The target is a DUF7793 domain-containing protein from Flavobacteriaceae, and the sequence used here may be just one domain of it. The binding site spans a strand and the loop that follows it, along with neighboring helices, and mixes charged side chains with hydrophobic ones. The binder is a nanobody of 115 residues.

Target sequence: MTSEKDIIQFDRAKLWTENGILFCQIRNTNVNLNLEIETLDNYINAVVKLCNGKPMPFLIDLRSSQGTILNPAAKLLAGNNDLKKLRLSEAFIINSIKMKLLINSYKRIFEPVTPFQIFDNLKDGLEYCIKIKNDYYDGER

Starting nanobody: QVQLQESGGGLVQAGGSLRLSCAASGSISSLGSVTWYRQAPGKQREWVATMMRSGEGYYASSVEGRFTLSRDNAKNTVYLQMNSLKPEDTAVYYCNLWYNNRDYWGQGTQVTVSS

In silico complex, binder last:
Amino acid sequence: MTSEKDIIQFDRAKLWTENGILFCQIRNTNVNLNLEIETLDNYINAVVKLCNGKPMPFLIDLRSSQGTILNPAAKLLAGNNDLKKLRLSEAFIINSIKMKLLINSYKRIFEPVTPFQIFDNLKDGLEYCIKIKNDYYDGER
Amino acid sequence: QVQLQESGGGLVQAGGSLRLSCAASGSISSLGSVTWYRQAPGKQREWVATMMRSGEGYYASSVEGRFTLSRDNAKNTVYLQMNSLKPEDTAVYYCNLWYNNRDYWGQGTQVTVSS
Repeated sequence: MTSEKDIIQFDRAKLWTENGILFCQIRNTNVNLNLEIETLDNYINAVVKLCNGKPMPFLIDLRSSQGTILNPAAKLLAGNNDLKKLRLSEAFIINSIKMKLLINSYKRIFEPVTPFQIFDNLKDGLEYCIKIKNDYYDGER
Repeated sequence: QVQLQESGGGLVQAGGSLRLSCAASGSISSLGSVTWYRQAPGKQREWVATMMRSGEGYYASSVEGRFTLSRDNAKNTVYLQMNSLKPEDTAVYYCNLWYNNRDYWGQGTQVTVSS
């Protein structure tokens, strides 16, 4: 039904909106994050569709992810013009130091513009995203 | 069109309890996520608690352990049980519903906790 069109499931990712937040859960990625350009484009298109023109904080759950992000994928994610308009901030949810280093490197080298924070649990990430959403939209209400 | 109605506010002594309700009506097939905010005079609106679609509840640190969310899907209603109330909990409480990529707001219900 049209009222339930806020979840898009991929083989290795689940994307949805809830509470004005774009959730992205990435699972079981192998050590080679050489996503085909078509696959990455599909994820980006899903984010654009789910946000539907409304800028949102992104909550990116990487606790079930392994591997890394290679330069072509990082450049595509960082440089996509639609994502630049939509991602107000990023909350990364992790459970390893390896992933923390990966995220910090990605943000430093490719995408230093979008504000972000890294968390080890969902509650703190959610609270961050709720604050970002409310700060952004409270000036309109 | 979706409408929200808060209820259950009132005057209560410190240490007391109140249960707030947020009832959704209109063109709604299922209850989305519901968030409670509060705003005291002269202060910014602050987040209190969120009931996710899954039924999982998340709470601001200032209320965790004292406030509990619950949901009645048949009535499209979320409840906020507020125990061990303190004077600093005094505020207008608003519910917010996220549904079909939109926010819907109630008009608020006053909670006053006397010392």

Residues are numbered sequentially along each chain, not by an antibody numbering scheme. Every structure here, and every gain, loss or tie, is a computational estimate rather than a measurement. Each variant is made from the best design so far, called the incumbent, and compared with it.

## Variant 1: S33R

The binder's S33, in CDR1, rests against the target's E18 and hydrogen-bonds to the backbone of N19. With S33R, the binder is predicted to grip the target far worse, and the starting design remains the incumbent.

The variant has no reliable modelled pose, so its contacts are unknown. Arginine beside a glutamate looks attractive on paper, but a serine this close to the target's backbone probably leaves little room for a large replacement.

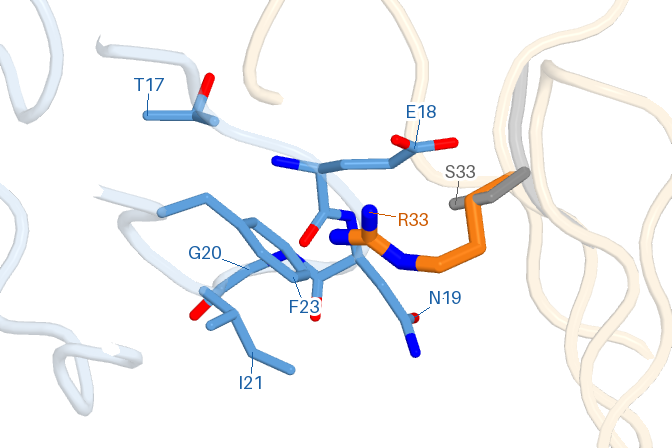
S33R laid onto the incumbent's pose near the target's E18 and N19, with the old side chain gray, the new one orange and target residues blue. These views use one predicted model apiece and draw its polar contacts as dashes; the text counts only contacts that most of the models share.

## Variant 2: Y58E and D103Y

The binder's Y58, in CDR2, lies against the target's K123 and L126, while D103, in CDR3, forms salt bridges with the target's K54 and K133. The predicted effect of Y58E with D103Y is strongly unfavorable, and both are dropped.

No trustworthy pose emerges. Glutamate would be a poor substitute for a ring covering leucine, and tyrosine cannot supply aspartate's charge. Either loss, or both, could be responsible.

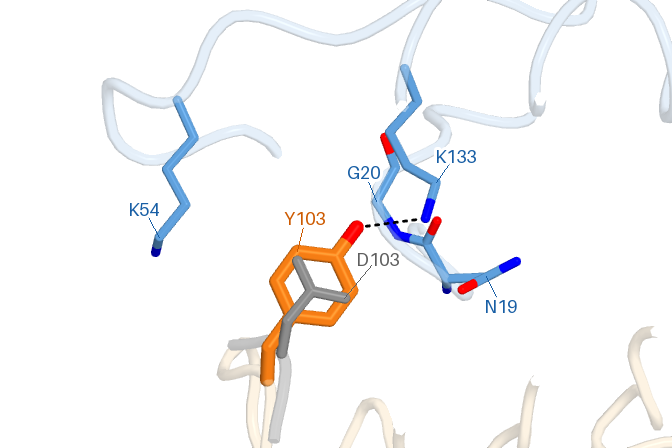
D103Y, with the target's N19, G20, K54 and K133.

## Variant 3: T35A and Y58R

T35, in the binder's CDR1, hydrogen-bonds to the target's N19, and Y58 covers the target's K123 and L126. Computationally, the binder carrying T35A and Y58R binds far less well than the incumbent, which stays.

The complex cannot be modelled with confidence. Alanine lacks the hydroxyl needed for the bond to N19, and arginine replaces an aromatic ring with a flexible, charged chain. This pair alone cannot show which matters more.

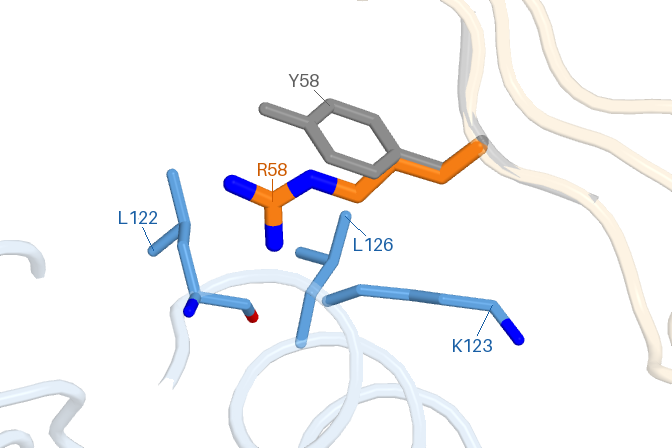
Y58R laid onto the incumbent's pose, beside the target's L122, K123 and L126.

## Variant 4: Y58R

Here Y58R comes alone, replacing the ring that meets the target's K123 and L126. I'd call it a heavy loser for predicted binding, and it is discarded.

The pose is again uncertain. Y58R is enough to cause a large loss, so the previous variant tells us little about T35A. The likely explanation is that the lysine's hydrocarbon stem and the leucine suit a broad, uncharged ring. Arginine may also be repelled by K123.

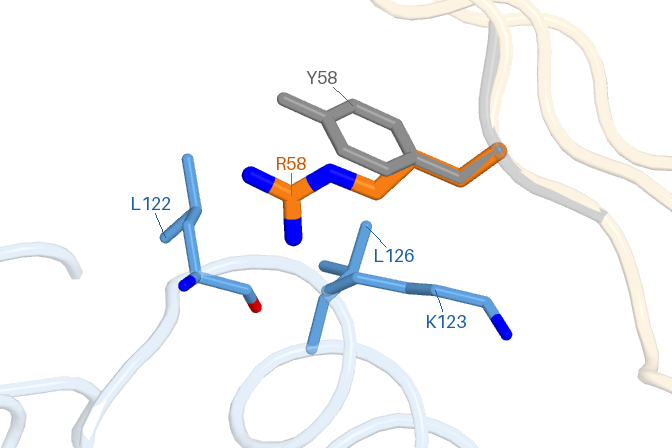
Y58R alone, laid onto the incumbent's pose by the target's L122, K123 and L126.

## Variant 5: S33Y and Y58V

S33Y replaces the binder's serine beside the target's E18 and N19, and Y58V replaces the ring over K123 and L126. With both, the modelled grip is much weaker, so neither is kept.

There is no dependable structure to inspect. Tyrosine may crowd position 33, and valine, though hydrophobic, may be too short at 58. Both ideas fit the earlier variants, but neither is isolated here.

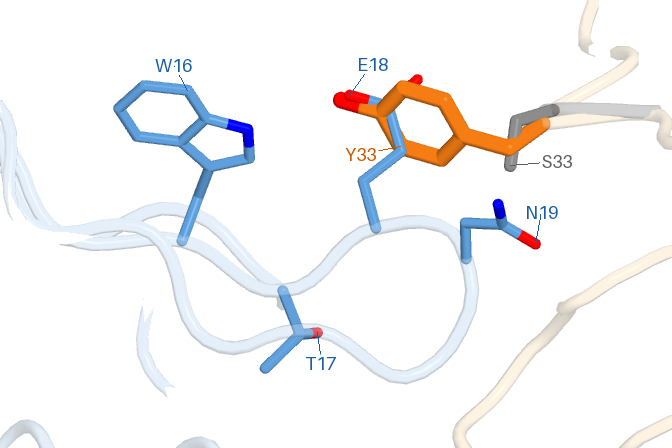
S33Y laid onto the incumbent's pose, with the target's W16, T17, E18 and N19.

## Variant 6: Y99S

Y99, in the binder's CDR3, only grazes the target's S3. The computed effect of Y99S on binding is essentially nil, and the incumbent stands.

The serine makes no lasting contact. Losing this ring costs little, presumably because it covered so little of the target. Compare Y58: the same amino acid can be important or dispensable depending on what it faces.

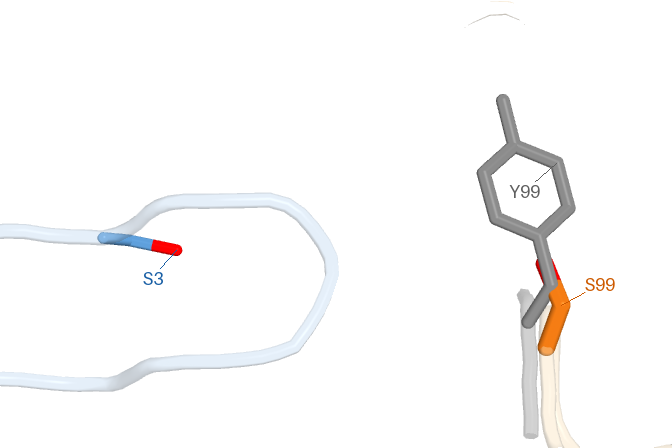
Y99S and the target's S3.

## Variant 7: M52Q

The binder's M52, in CDR2, nestles against the target's E18 and F23. In the calculation, the binder carrying M52Q compares very poorly with the incumbent, and the change is rejected.

No convincing pose is found. Glutamine is close to methionine in size, which points to polarity as the problem. An amide must give up water to enter an interface, and a phenylalanine offers little in return.

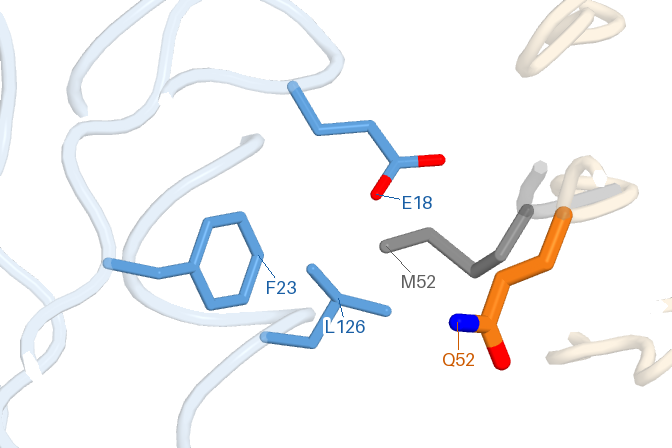
M52Q laid onto the incumbent's pose, near the target's E18, F23 and L126.

## Variant 8: N100T

N100, in the binder's CDR3, brushes the target's T2 and S3. I'd call N100T neutral for predicted binding, and it is not carried forward.

The threonine has no steady partner. Elsewhere, the binder's Y37 meets the target's I130, and S61 and the backbone of Y59 hydrogen-bond to the target's K123. Extra contacts in a model do not necessarily add up to a better design.

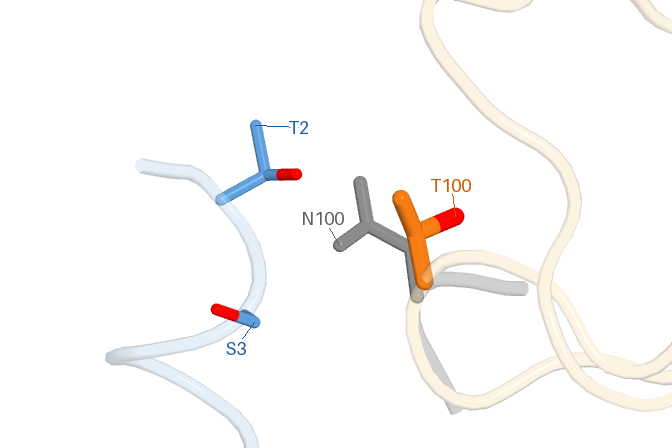
N100T with the target's T2 and S3.

## Variant 9: R53S and N96G

The binder's R53, in CDR2, forms salt bridges with the target's D6 and E18, hydrogen-bonds to the backbone of T17, and also holds E18 through packing and its own backbone. N96, in CDR3, lightly touches the target's N19. With R53S and N96G, the expected grip is about the same, so the incumbent stays.

S53 keeps the backbone bond to E18 and hydrogen-bonds to it through its hydroxyl, while G96 makes no stable contact. The binder's W47 shifts from the target's E127 toward K131 and N134, and its T50 meets I130. The M52 contact with F23 and the salt bridge from the binder's E64 to K123 disappear. R53's salt bridges seem replaceable in this combination, perhaps because water competes for them or the rearrangement compensates.

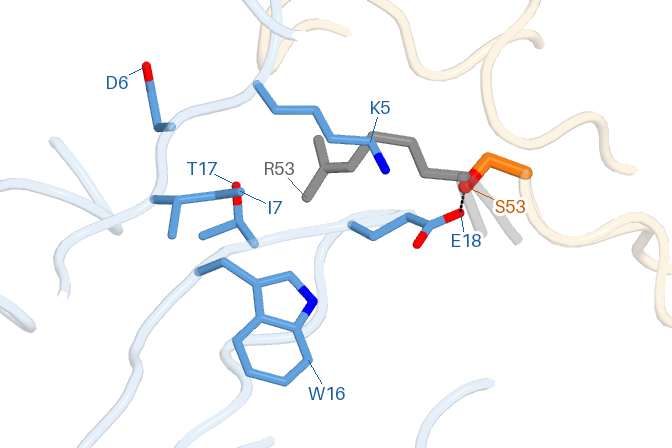
R53S among the target's D6, W16, T17 and E18.

## Variant 10: Y59H and N100P

The binder's Y59, in CDR2, skims the target's K123, and N100 skims T2 and S3. The predicted effect of Y59H with N100P is unfavorable, and both are set aside.

H59 bonds to K123 through its backbone, and P100 leans on the target's D6. Some contacts appear elsewhere, but the salt bridges from the binder's R45 and E64 to the target's D138 and K123 are lost, as is the binder's W98 contact with K54. Proline may strain CDR3, though the histidine could equally be at fault.

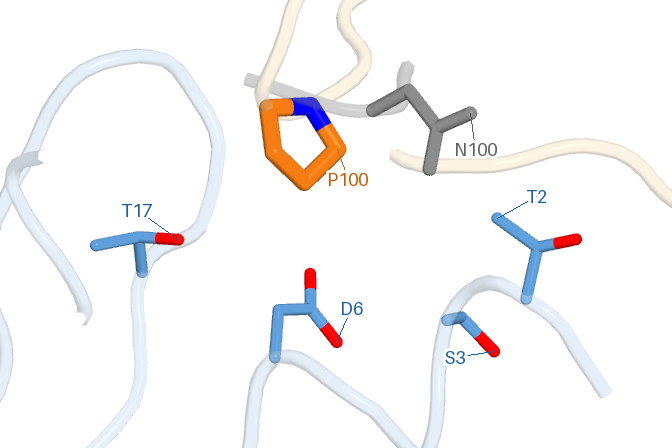
N100P with the target's T2, S3, D6 and T17.

## Variant 11: N101F

N101, in the binder's CDR3, hydrogen-bonds to the backbone of the target's C51. Computationally, the binder carrying N101F binds better, and it becomes the incumbent.

The phenylalanine settles against the target's L50, N52 and M56. The binder's Y58 also reaches L122, its S61 bonds to K123, and its W98 meets T17. Covering leucine and methionine with a ring is probably worth more than the hydrogen bond given up, which water can replace.

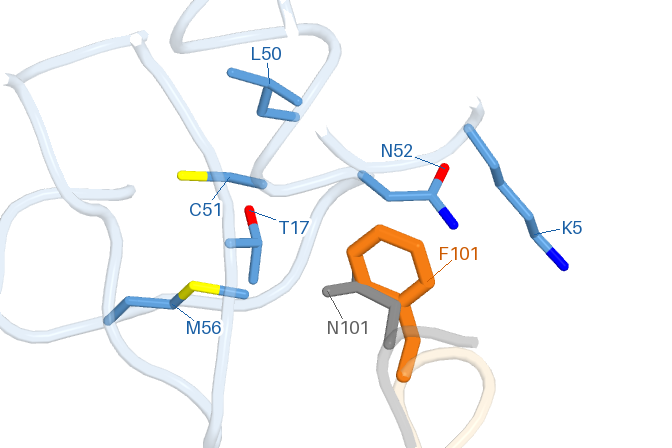
N101F beside the target's T17, L50, C51, N52 and M56.

## Variant 12: S29F and T50L

The binder's S29, in CDR1, has no regular contact with the target, and its T50, in CDR2, just reaches the target's N19 and I130. I'd call S29F with T50L a winner for predicted binding, and both join N101F in the incumbent.

F29 still has no steady partner. The binder's new L50 lightly touches the target's N19, L126 and I130, while the salt bridge from D103 to the target's K133 is lost. Leucine may fill the space beside the hydrophobic helix face better, but the contacts are faint and neither change is tested alone.

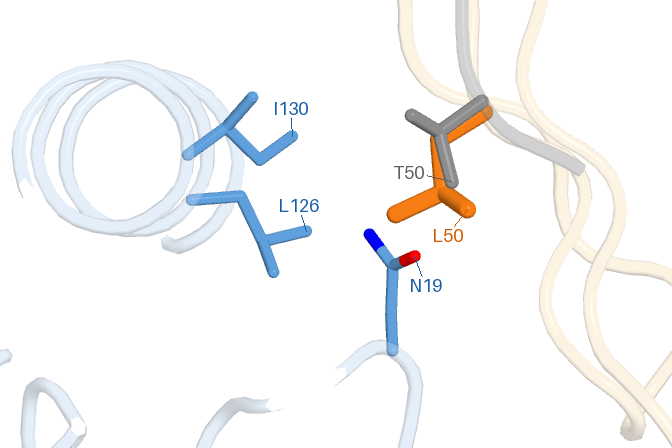
T50L in the binder, facing the target's N19, L126 and I130.

## Variant 13: R102V

R102, in the binder's CDR3, makes no persistent contact with the target. With R102V, the predicted grip is about the same, and the arginine is retained.

Valine finds no partner either. Although it is next to F101, this position appears to lie outside the interface, where added hydrophobicity earns nothing.

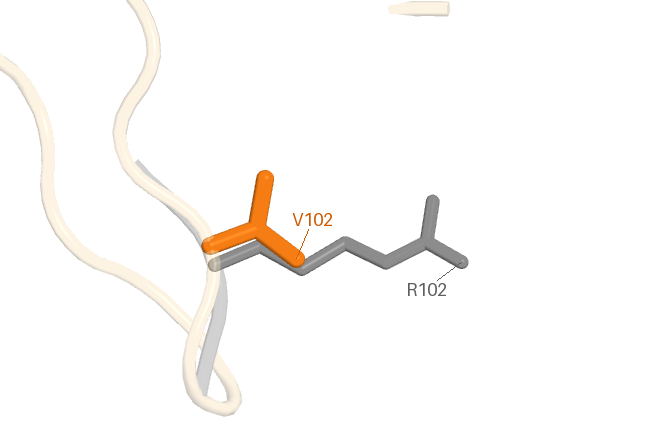
R102V, with no target residue close enough to draw.

## Variant 14: Y59V

The binder's Y59 has only a glancing contact with the target's K123. The computed effect of Y59V on binding is favorable, and it enters the incumbent.

Valine hardly touches K123 either. However, the binder's nearby S61 now hydrogen-bonds to the target's E127 through both side chain and backbone, while W98 loses contact with G20. The benefit is probably indirect: valine may let this stretch of the binder sit better against the helix.

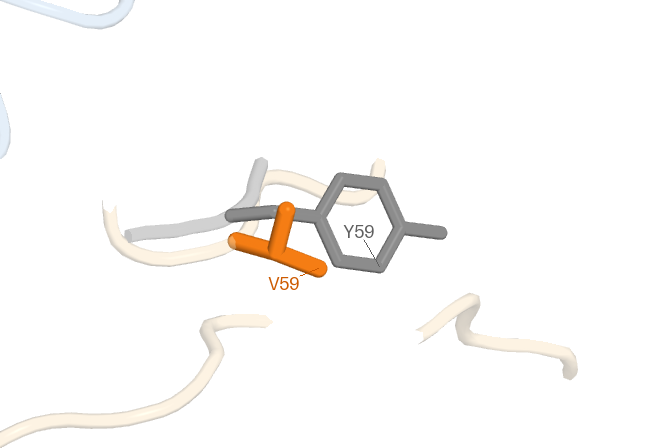
Y59V, with no target residue near enough to be shown.

## Variant 15: V59D and W98T

The binder's V59 sits at the fringe of the target's K123, and W98, in CDR3, spreads across the target's T17, E18 and N19. In the model, the binder carrying V59D and W98T binds less well than the incumbent, which is kept.

T98 reaches only N19. D59 bonds to K123 through its backbone, with no salt bridge, and the binder's S61 hydrogen bond and E64 salt bridge to that lysine disappear. Y58 loses the target's L122, though F101 gains K54. Both ends of the interface seem to suffer, so the cost cannot be assigned to one change.

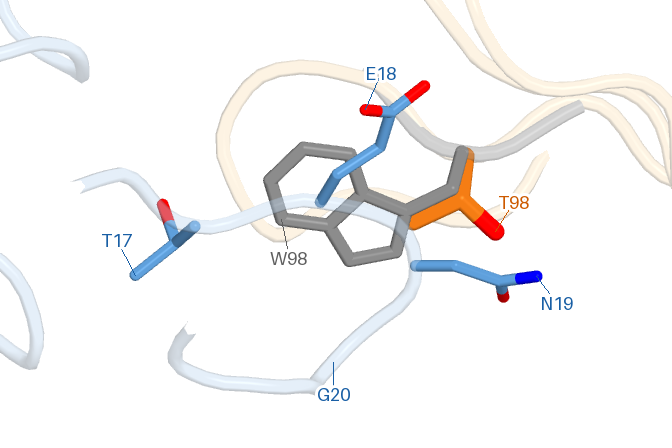
W98T with the target's T17, E18, N19 and G20.

## Variant 16: N100R

In the incumbent, the binder's N100 makes only slight contact with the target's E4. I'd call N100R a draw for predicted binding, and it is not adopted.

The arginine forms no lasting contact, despite the glutamate nearby. The target's N-terminal end may be too mobile or exposed to hold a partner, which would also fit the neutral N100T.

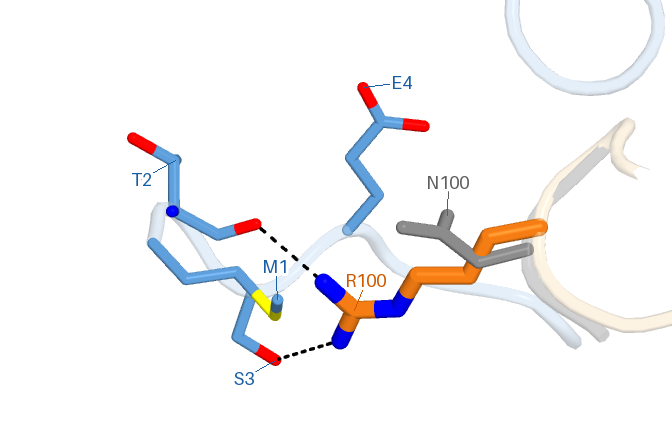
N100R near the target's M1, T2, S3 and E4.

## Variant 17: M52K

The binder's M52 still lies against the target's E18 and F23. With M52K, the predicted grip is far worse, and methionine stays.

Lysine remains against E18 but forms no salt bridge, and it loses F23. Taken with M52Q, this suggests that the spot needs a nonpolar side chain, even with an acidic residue next door.

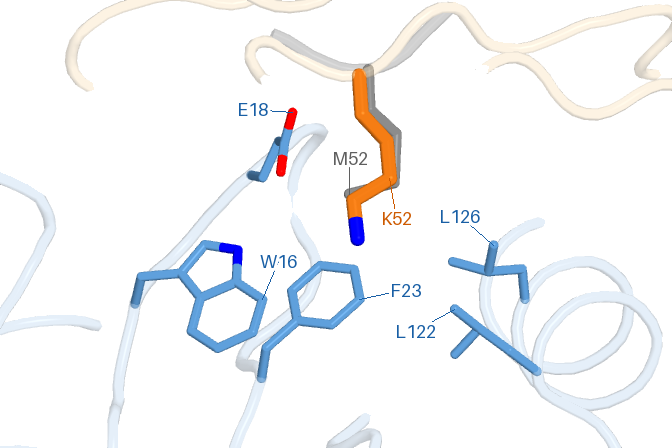
M52K among the target's W16, E18, F23, L122 and L126.

## The resulting design

The best design carries S29F, T50L, Y59V and N101F. It is predicted to bind far better than the starting nanobody, and its interface is modelled with confidence.

Final sequence: QVQLQESGGGLVQAGGSLRLSCAASGSIFSLGSVTWYRQAPGKQREWVALMMRSGEGYVASSVEGRFTLSRDNAKNTVYLQMNSLKPEDTAVYYCNLWYNFRDYWGQGTQVTVSS

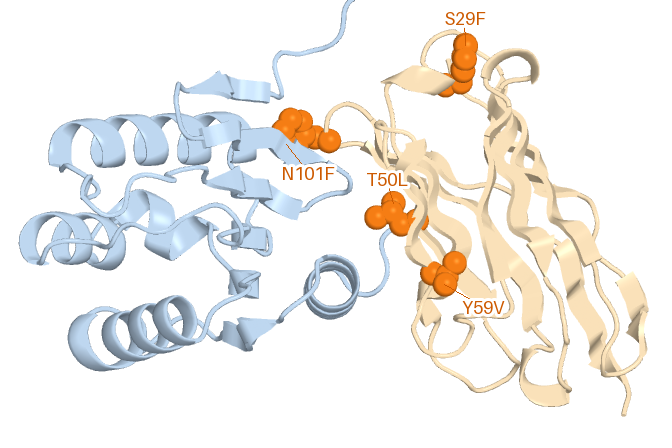
The whole final complex, with the target pale blue, the binder pale orange and the side chains that differ from the start as orange spheres.

## What this target wants

The predictions favor nonpolar or aromatic side chains over the target's hydrophobic patches: the binder's M52 against F23, Y58 across L122, K123 and L126, and F101 by the target's L50, C51 and N52. Valine is preferred to tyrosine at binder position 59, and the binder's L50 and F29 are supported only as a pair.

Around the target's T17, E18 and N19, the predictions favor a small residue at binder position 33 and, less certainly, the broad ring of W98. T35 and R53 add polar contacts there, although R53 appears replaceable. Along the helix, the binder's S61 bonds to K123 and E127, E64 pairs with K123, W47 covers E127 and I130, and Y37 holds N134. None of these helix-facing framework residues is tested by a change.

The predictions argue against bulk at binder position 33, polar or charged side chains at 52, and giving up the ring at 58. Positions 99, 100 and 102 offer no gain with the changes tried. Above all, a nearby opposite charge is not reason enough to add a charged residue: S33R, M52K and N100R each put one close to a target glutamate, and none improves predicted binding.